# Refining a minibinder against a fimbrial adhesin

The target was a fimbrial adhesin from *Klebsiella pneumoniae*.

Target sequence: MTISLRVDGAEPLTARGHGVLRNDATDDRAQGIGVQLLYHRQPVVLNHEMTLGSASAGRFTLPLTARYYQTRSRITAGQVSAVATYTLHYD

Starting binder: MSYTYKQRFNSDKATEKELKKRYEIPAELDVLKLADKYGVDAIEFDLDLSSGELVAIVKKGGKEKRKVVKDPGNPDDVEEAVEEAIQ

Folding the sequences together gives this model.
């Protein structure tokens, strides 16, 4: 059984290609910060399906982590709101 | 077969001091099969980037139920939270 993952999300212009979600907070928005997604400690390639390999029957858990990512030279503290859509496929 | 869900990330106060924090994010295939079995409209997760608290959110019939995941890094706890939110 082959499993693949697609993570869709809006990217900030200042950090495209780094697995970073744009901060879309509508009030008191933090500036210069996005949310980076990592798979096995490597940035996810957003908006692109990636093949993860095969899995046995039963539980499958993805080794994903998130962290703040500095997208500009200056950071202004504030609110963060970001969203990703995960799509898991398996055959 | 494919399953789609949303992962939300929120913080009331993000500062430069928090750039080193990392948070585990669950992506659990069996949990999504449970949602399909019980006919829910959506499953979402909300991660608070200040505390690391993860909340499972189940939407059904125009209502939502929320359940805190005890240990976000433990797949059993993620599944339990979703099951409890489904009822």
């Amino acid at each position: 059984m082959t499993i693949s993952l697609r993570v869709d999300g809006a990217e900030p212009l200042t950090a495209r290609g780094h697995g970073v979600l744009r901060n879309d907070a509508t009030d008191d928005r933090a500036q210069g910060i996005g949310v980076q997604l990592l798979y096995h400690r490597q940035p996810v390639v957003l908006n692109h399906e990636m093949t993860l390999g095969s899995a046995s029957a039963g539980r499958f858990t993805l080794p994903l982590t998130a962290r703040y990512y500095q997208t500009r030279s200056r950071i202004t503290a504030g609110q963060v709101s970001a969203v990703a859509t995960y799509t898991l496929h398996y055959d | 077969m494919s399953y789609t869900y949303k992962q939300r990330f929120n913080s009331d106060k993000a500062t430069e001091k928090e750039l080193k924090k990392r948070y585990e994010i669950p992506a659990e295939l069996d949990v999504l099969k449970l949602a399909d079995k019980y006919g829910v409209d959506a499953i979402e997760f909300d991660l608070d980037l200040s505390s690391g608290e993860l909340v499972a959110i189940v939407k059904k019939g125009g209502k939502e139920k929320r359940k805190v995941v005890k240990d976000p890094g433990n797949p059993d706890d993620v599944e339990e939270a979703v099951e409890e939110a489904i009822q």

Every structure, and every verdict on whether a swap strengthened, weakened or preserved binding, was computed rather than measured.

## The first strand and its surroundings

The binder carrying F to S at position 9, K to H at position 13 and E to S at position 28 was predicted to bind far worse than the starting baseline. Its F9 had nestled among target L21, V35, L37, A66 and A82, its E28 had formed a salt bridge with target R59, and its K13 had only grazed target G78. The variant could not be placed reliably. Serine is too small to fill a hydrophobic pocket and has no charge to pair with arginine, so either loss may have mattered.

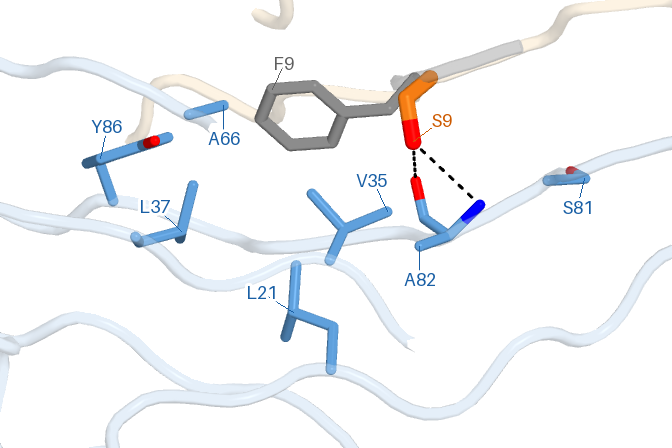
F to S at position 9, with the old side chain gray, the new one orange, and target residues including L21, V35 and L37 blue. Each close-up shows one of several predicted models, with close polar atoms joined by dashes; the description keeps to bonds found in a majority of the models.

In predicted binding, M to H at position 1, Y to F at position 5 and K to L at position 13 were together a setback. Binder H1 and F5 kept their predecessors' contacts with target Y90 and Y86, and L13 gained packing against target A30 and Y68. However, the binder shifted, losing packing between its Y3 and target Y90, its F9 and target A82, and its P75 and target T61. The local gains apparently did not repay those losses.

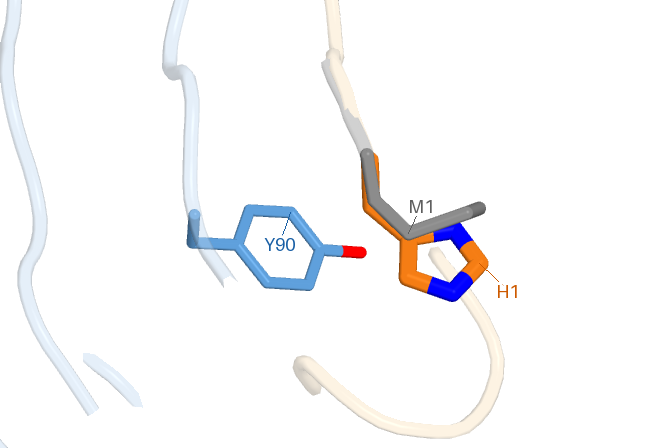
M to H at position 1, beside target Y90.

The variant with A to L at position 14 behaved as a severely compromised binder in the prediction. Binder A14 had rested against target Y68 while its backbone bonded to target G78. With leucine, no dependable complex emerged, suggesting that this spot had room for a methyl group but not for a bulky branched chain.

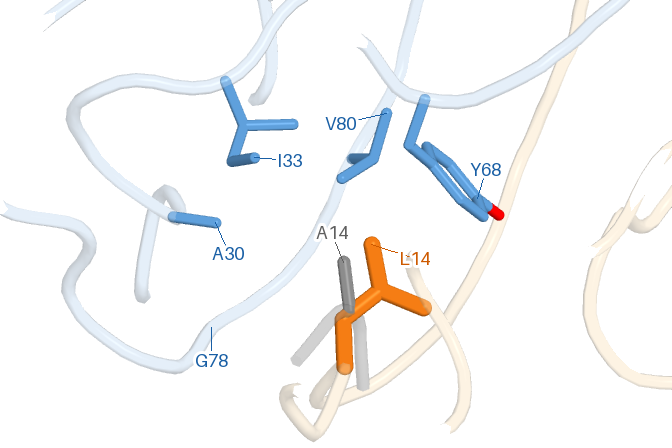
A to L at position 14, among target A30, I33, Y68, G78 and V80.

When L to I at position 32 went into the binder, predicted affinity held. Both side chains merely brushed target L88, so moving the branch point probably changed little. The baseline kept its leucine.

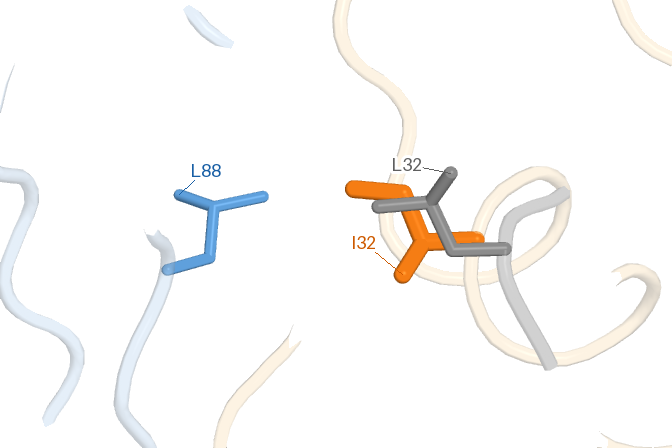
L to I at position 32, next to target L88.

The next step combined T to S at position 4, S to L at position 11 and L to Y at position 49: computed binding fell sharply. Binder T4 had hydrogen-bonded to target T87, while binder S11 had hydrogen-bonded to target Y68 and binder L49 had leaned on that same ring. The variant had no convincing placement. Leucine cannot supply serine's hydroxyl, and the larger side chains may have crowded the tyrosine, though no swap was isolated.

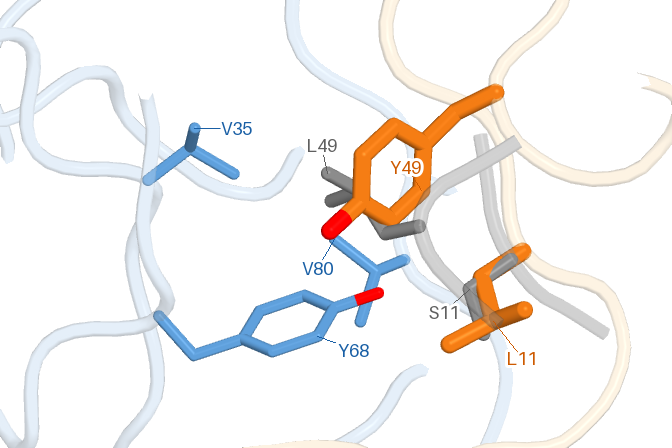
S to L at position 11 and L to Y at position 49, near target V35, Y68 and V80.

## The long loop and the strand before it

Under Y to F at position 23, the modelled interface became stronger, and this variant became the baseline. Both residues made the same backbone hydrogen bond to target A66, so the contacts did not explain the gain. Removing the hydroxyl while keeping the ring may have suited the binder's own loop.

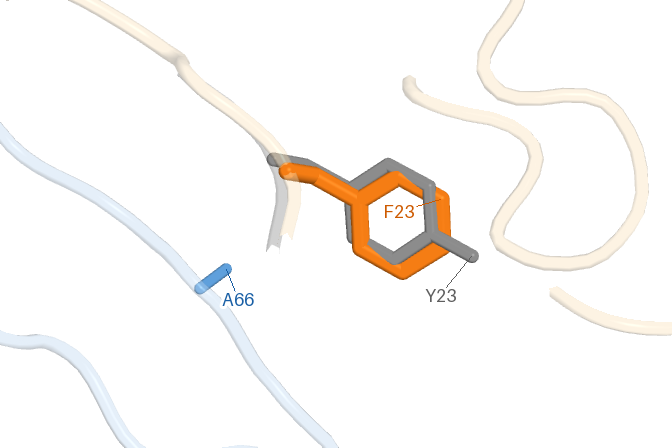
Y to F at position 23, beside target A66.

A binder carrying N to E at position 10 and F to N at position 23 fell far short of the new baseline in predicted binding. Binder N10 had hydrogen-bonded to target S81, and F23 to the backbone of target A66; afterward the arrangement was uncertain. The added charge, the missing ring or both could have been responsible.

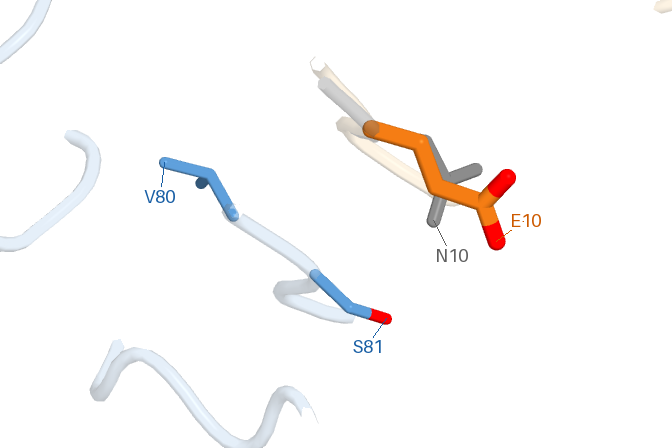
N to E at position 10, with target V80 and S81.

For computed binding, Q to I at position 7 was neither a gain nor a loss, and it was not adopted at this step. Isoleucine, which suits strands, preserved the backbone bond to target A84 and the packing against target Y86. Elsewhere, binder R8 lost its packing against target V83 and binder E28 its hydrogen bond to target T61, without evident net cost.

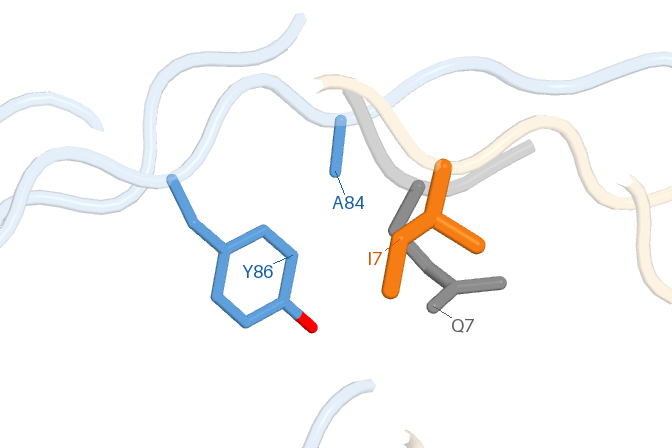
Q to I at position 7, alongside target A84 and Y86.

The variant with E to P at position 24, A to G at position 27 and E to D at position 28 was modelled as an improved binder, and all three swaps were carried forward. Binder P24 still only skimmed target L64 and T65. G27 gave up packing against target L62 but kept the backbone bond, and D28 retained the salt bridge to target R59 while resting against target T61 instead of hydrogen-bonding to it. Binder N10 also lost its bond to target S81. With no obvious gain in contacts, loop shape was a plausible explanation: proline restricts the backbone, whereas glycine permits unusual turns.

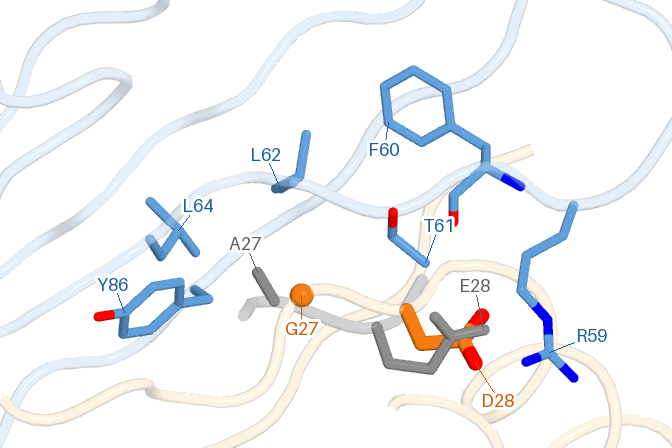
A to G at position 27 and E to D at position 28, near target R59, T61 and L62.

When R to K at position 8, F to L at position 9 and E to A at position 18 were introduced, expected affinity dropped steeply. Binder R8 had made only glancing contact, but F9 had occupied the hydrophobic pocket and E18 had lain against target Y68. No trustworthy complex was obtained. Leucine may have filled the pocket less well than a ring, although trimming E18 could also have contributed.

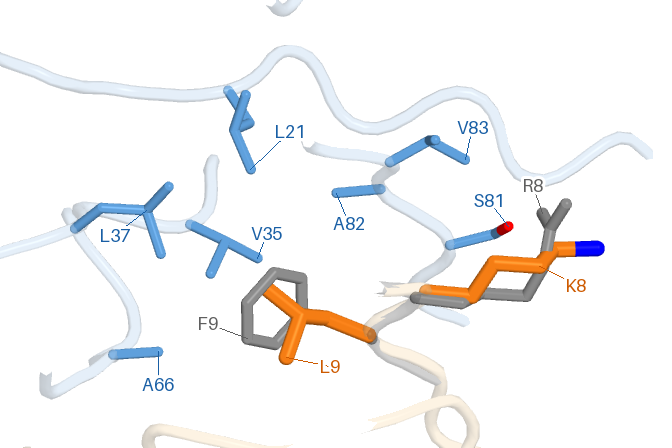
F to L at position 9 and R to K at position 8, with target residues including L21, V35, L37 and V83.

Next came E to Y at position 18, F to I at position 23 and D to N at position 30: predicted binding went far down. Binder E18 had contacted target Y68 and F23 the backbone of target A66, whereas D30 had scarcely reached target G58 and R59. The variant's position was unresolved, leaving the cause open among the three swaps.

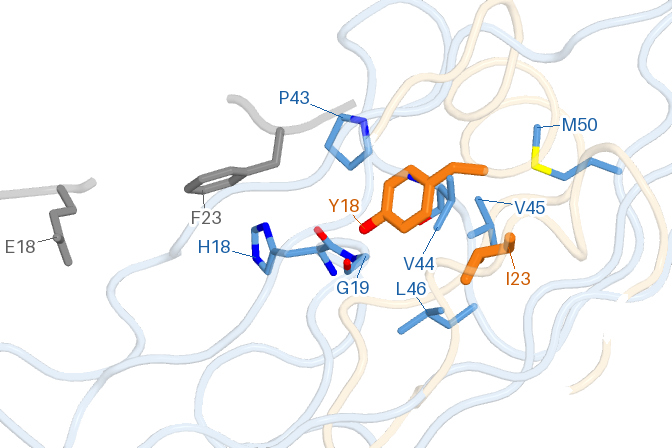
F to I at position 23 and E to Y at position 18, overlaid on the baseline pose, with target residues including H18, P43 and V45.

Under E to K at position 18, L to G at position 32 and E to D at position 79, the computed interface became much weaker. In the baseline, these binder residues had met target Y68, L88 and R59, respectively; their new contacts could not be established. Glycine removes a packing side chain and tends to destabilize helices, lysine reverses a charge, and aspartate shortens the reach of a salt bridge. Any of these might have hurt.

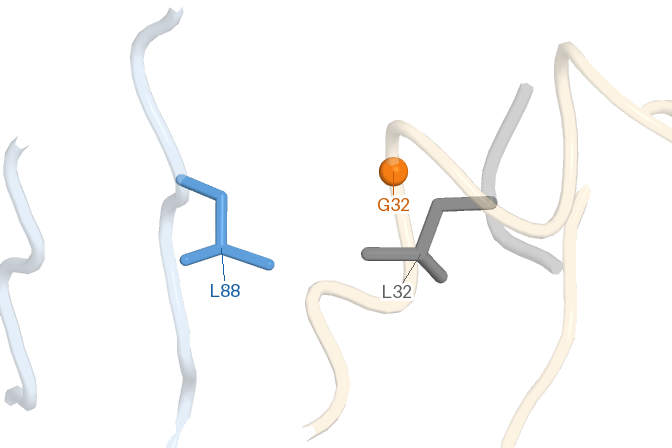
L to G at position 32, overlaid on the baseline pose, beside target L88.

The binder carrying only F to Q at position 23 greatly underperformed the baseline in predicted binding, with no reliable docking arrangement. Binder F23 had bonded to target A66 through its backbone, which glutamine could in principle also do. The ring therefore probably supported the loop's shape. This inference fitted the whole series: tyrosine was tolerated, phenylalanine was preferred, and every variant with asparagine, isoleucine or glutamine here fared badly.

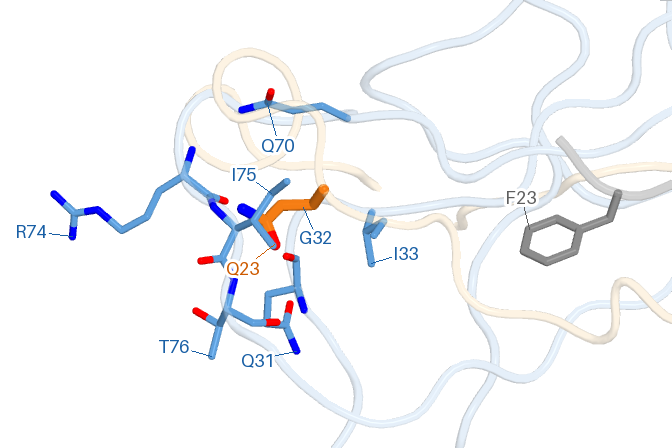
F to Q at position 23, overlaid on the baseline pose, with target residues including I33, Q70 and I75.

## The helices near target R59

In terms of predicted binding, E to L at position 79 was level with the baseline and was not retained. Binder E79 had formed a salt bridge with target R59, which leucine hardly reached. That bridge appeared dispensable, perhaps because binder D28 and D76 also paired with the arginine.

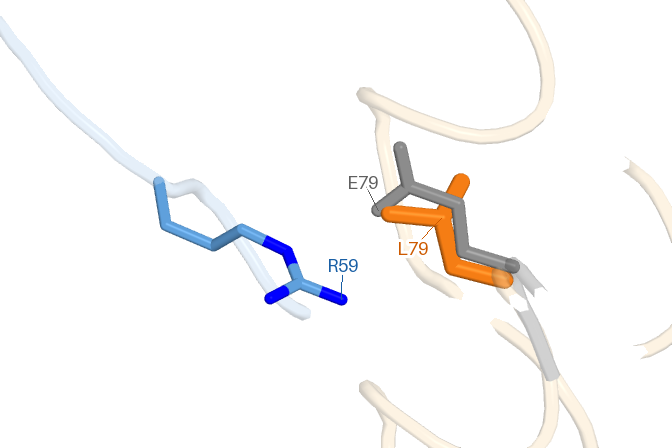
E to L at position 79, near target R59.

The variant with D to L at position 30 was computed to bind about as well as the baseline, which stayed in place. Both side chains lay at the fringe of target R59, so the extra hydrophobic surface probably had little to cover. Binder N10 regained its bond to target S81, while binder P75 lost its packing against target T61.

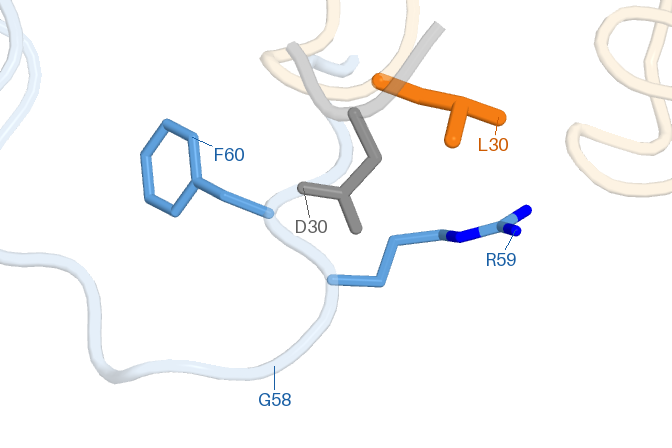
D to L at position 30, by target G58, R59 and F60.

When the binder received D to N at position 12, I to A at position 25 and D to E at position 76, predicted affinity fell a long way. Position 12 remained peripheral. Binder A25 kept its contacts with target L64 but lost the packing against T65, and E76 did not maintain the salt bridge that D76 had made with target R59. Binder R22 also approached the similarly charged target R41. Reduced packing and poorer electrostatics were both plausible causes.

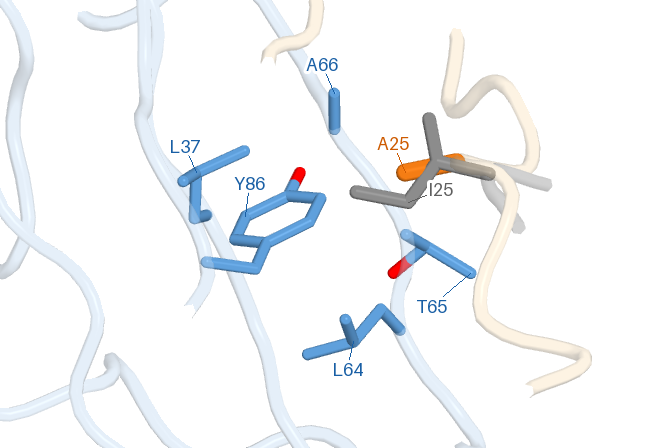
I to A at position 25, among target L37, L64, T65, A66 and Y86.

## Around target Y86 and Y68

Another step paired Q to I at position 7 with E to K at position 83: predicted binding went up, and both swaps entered the baseline. Binder I7 kept the contacts with target A84 and Y86, while position 83 had no consistent target contact before or after. Binder I25 gained packing against target Y86, and binder D28 a hydrogen bond to target T61. Because isoleucine alone had been neutral earlier, the gain may have depended on an indirect effect of lysine or on the remodelled loop.

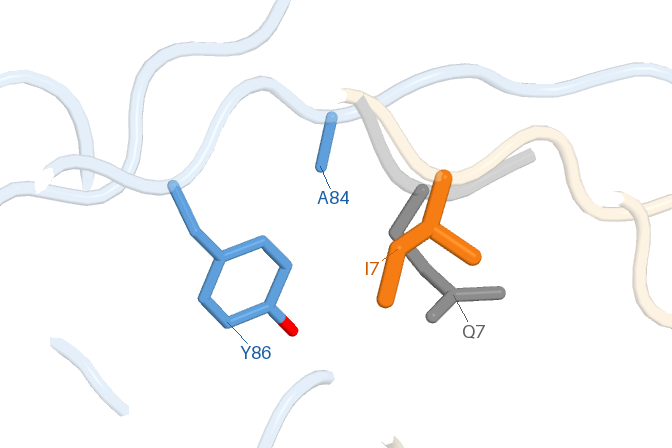
Q to I at position 7, with target A84 and Y86.

Under E to D at position 18, the modelled interface became weaker, so glutamate stayed. Both acids lay against target Y68. Elsewhere, binder Y3 and K33 gained hydrogen bonds to target Y90 and binder L19 gained packing against target Y69, while binder E79 lost its bridge to target R59. Since that bridge had earlier seemed dispensable, the contacts offered no clear explanation.

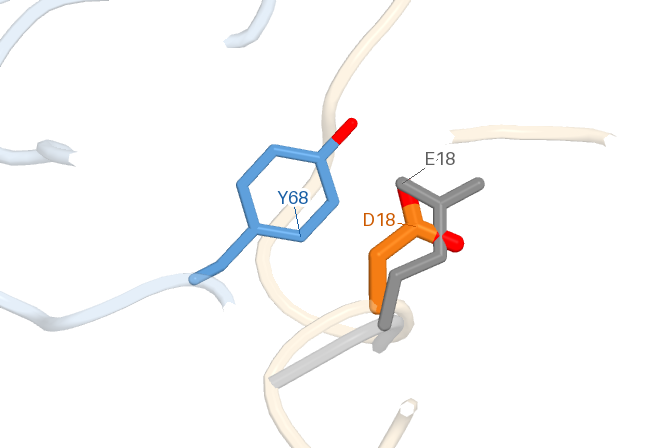
E to D at position 18, beside target Y68.

## The whole interface

The best design carried I7, F23, P24, G27, D28 and K83, and was predicted to bind far better than the starting binder, with a confidently modelled interface.

Final binder: MSYTYKIRFNSDKATEKELKKRFPIPGDLDVLKLADKYGVDAIEFDLDLSSGELVAIVKKGGKEKRKVVKDPGNPDDVEEAVKEAIQ

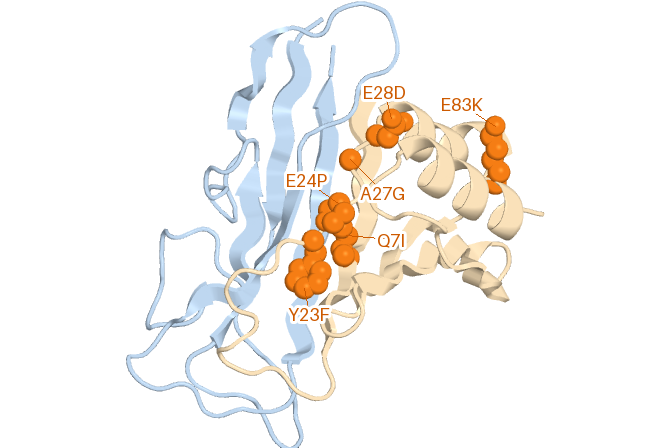
The final complex, with the target pale blue, the binder pale orange, and side chains that differ from the start as orange spheres.

The predictions favored a binder whose first strand paired, backbone to backbone, with target V80 through Y90, and whose residues 23 to 29 ran along target A66 back to F60. On that framework, they favored an aromatic ring at binder position 23, preferably phenylalanine, a small alanine at 14, and glutamate over aspartate at 18. Evidence from combined swaps also supported keeping binder F9 in the hydrophobic pocket, a small hydrogen-bonding S11 beside target Y68, a substantial hydrophobic I25, and acids at 28 and 76 facing target R59. Binder P24, G27 and D28 were favored as a group, and I7 and K83 as a pair.

Binder positions 30 and 79 tolerated leucine, and 32 tolerated isoleucine. The predictions argued against adding bulk beside target Y68, shrinking the binder's hydrophobic anchors, or removing its ring at position 23.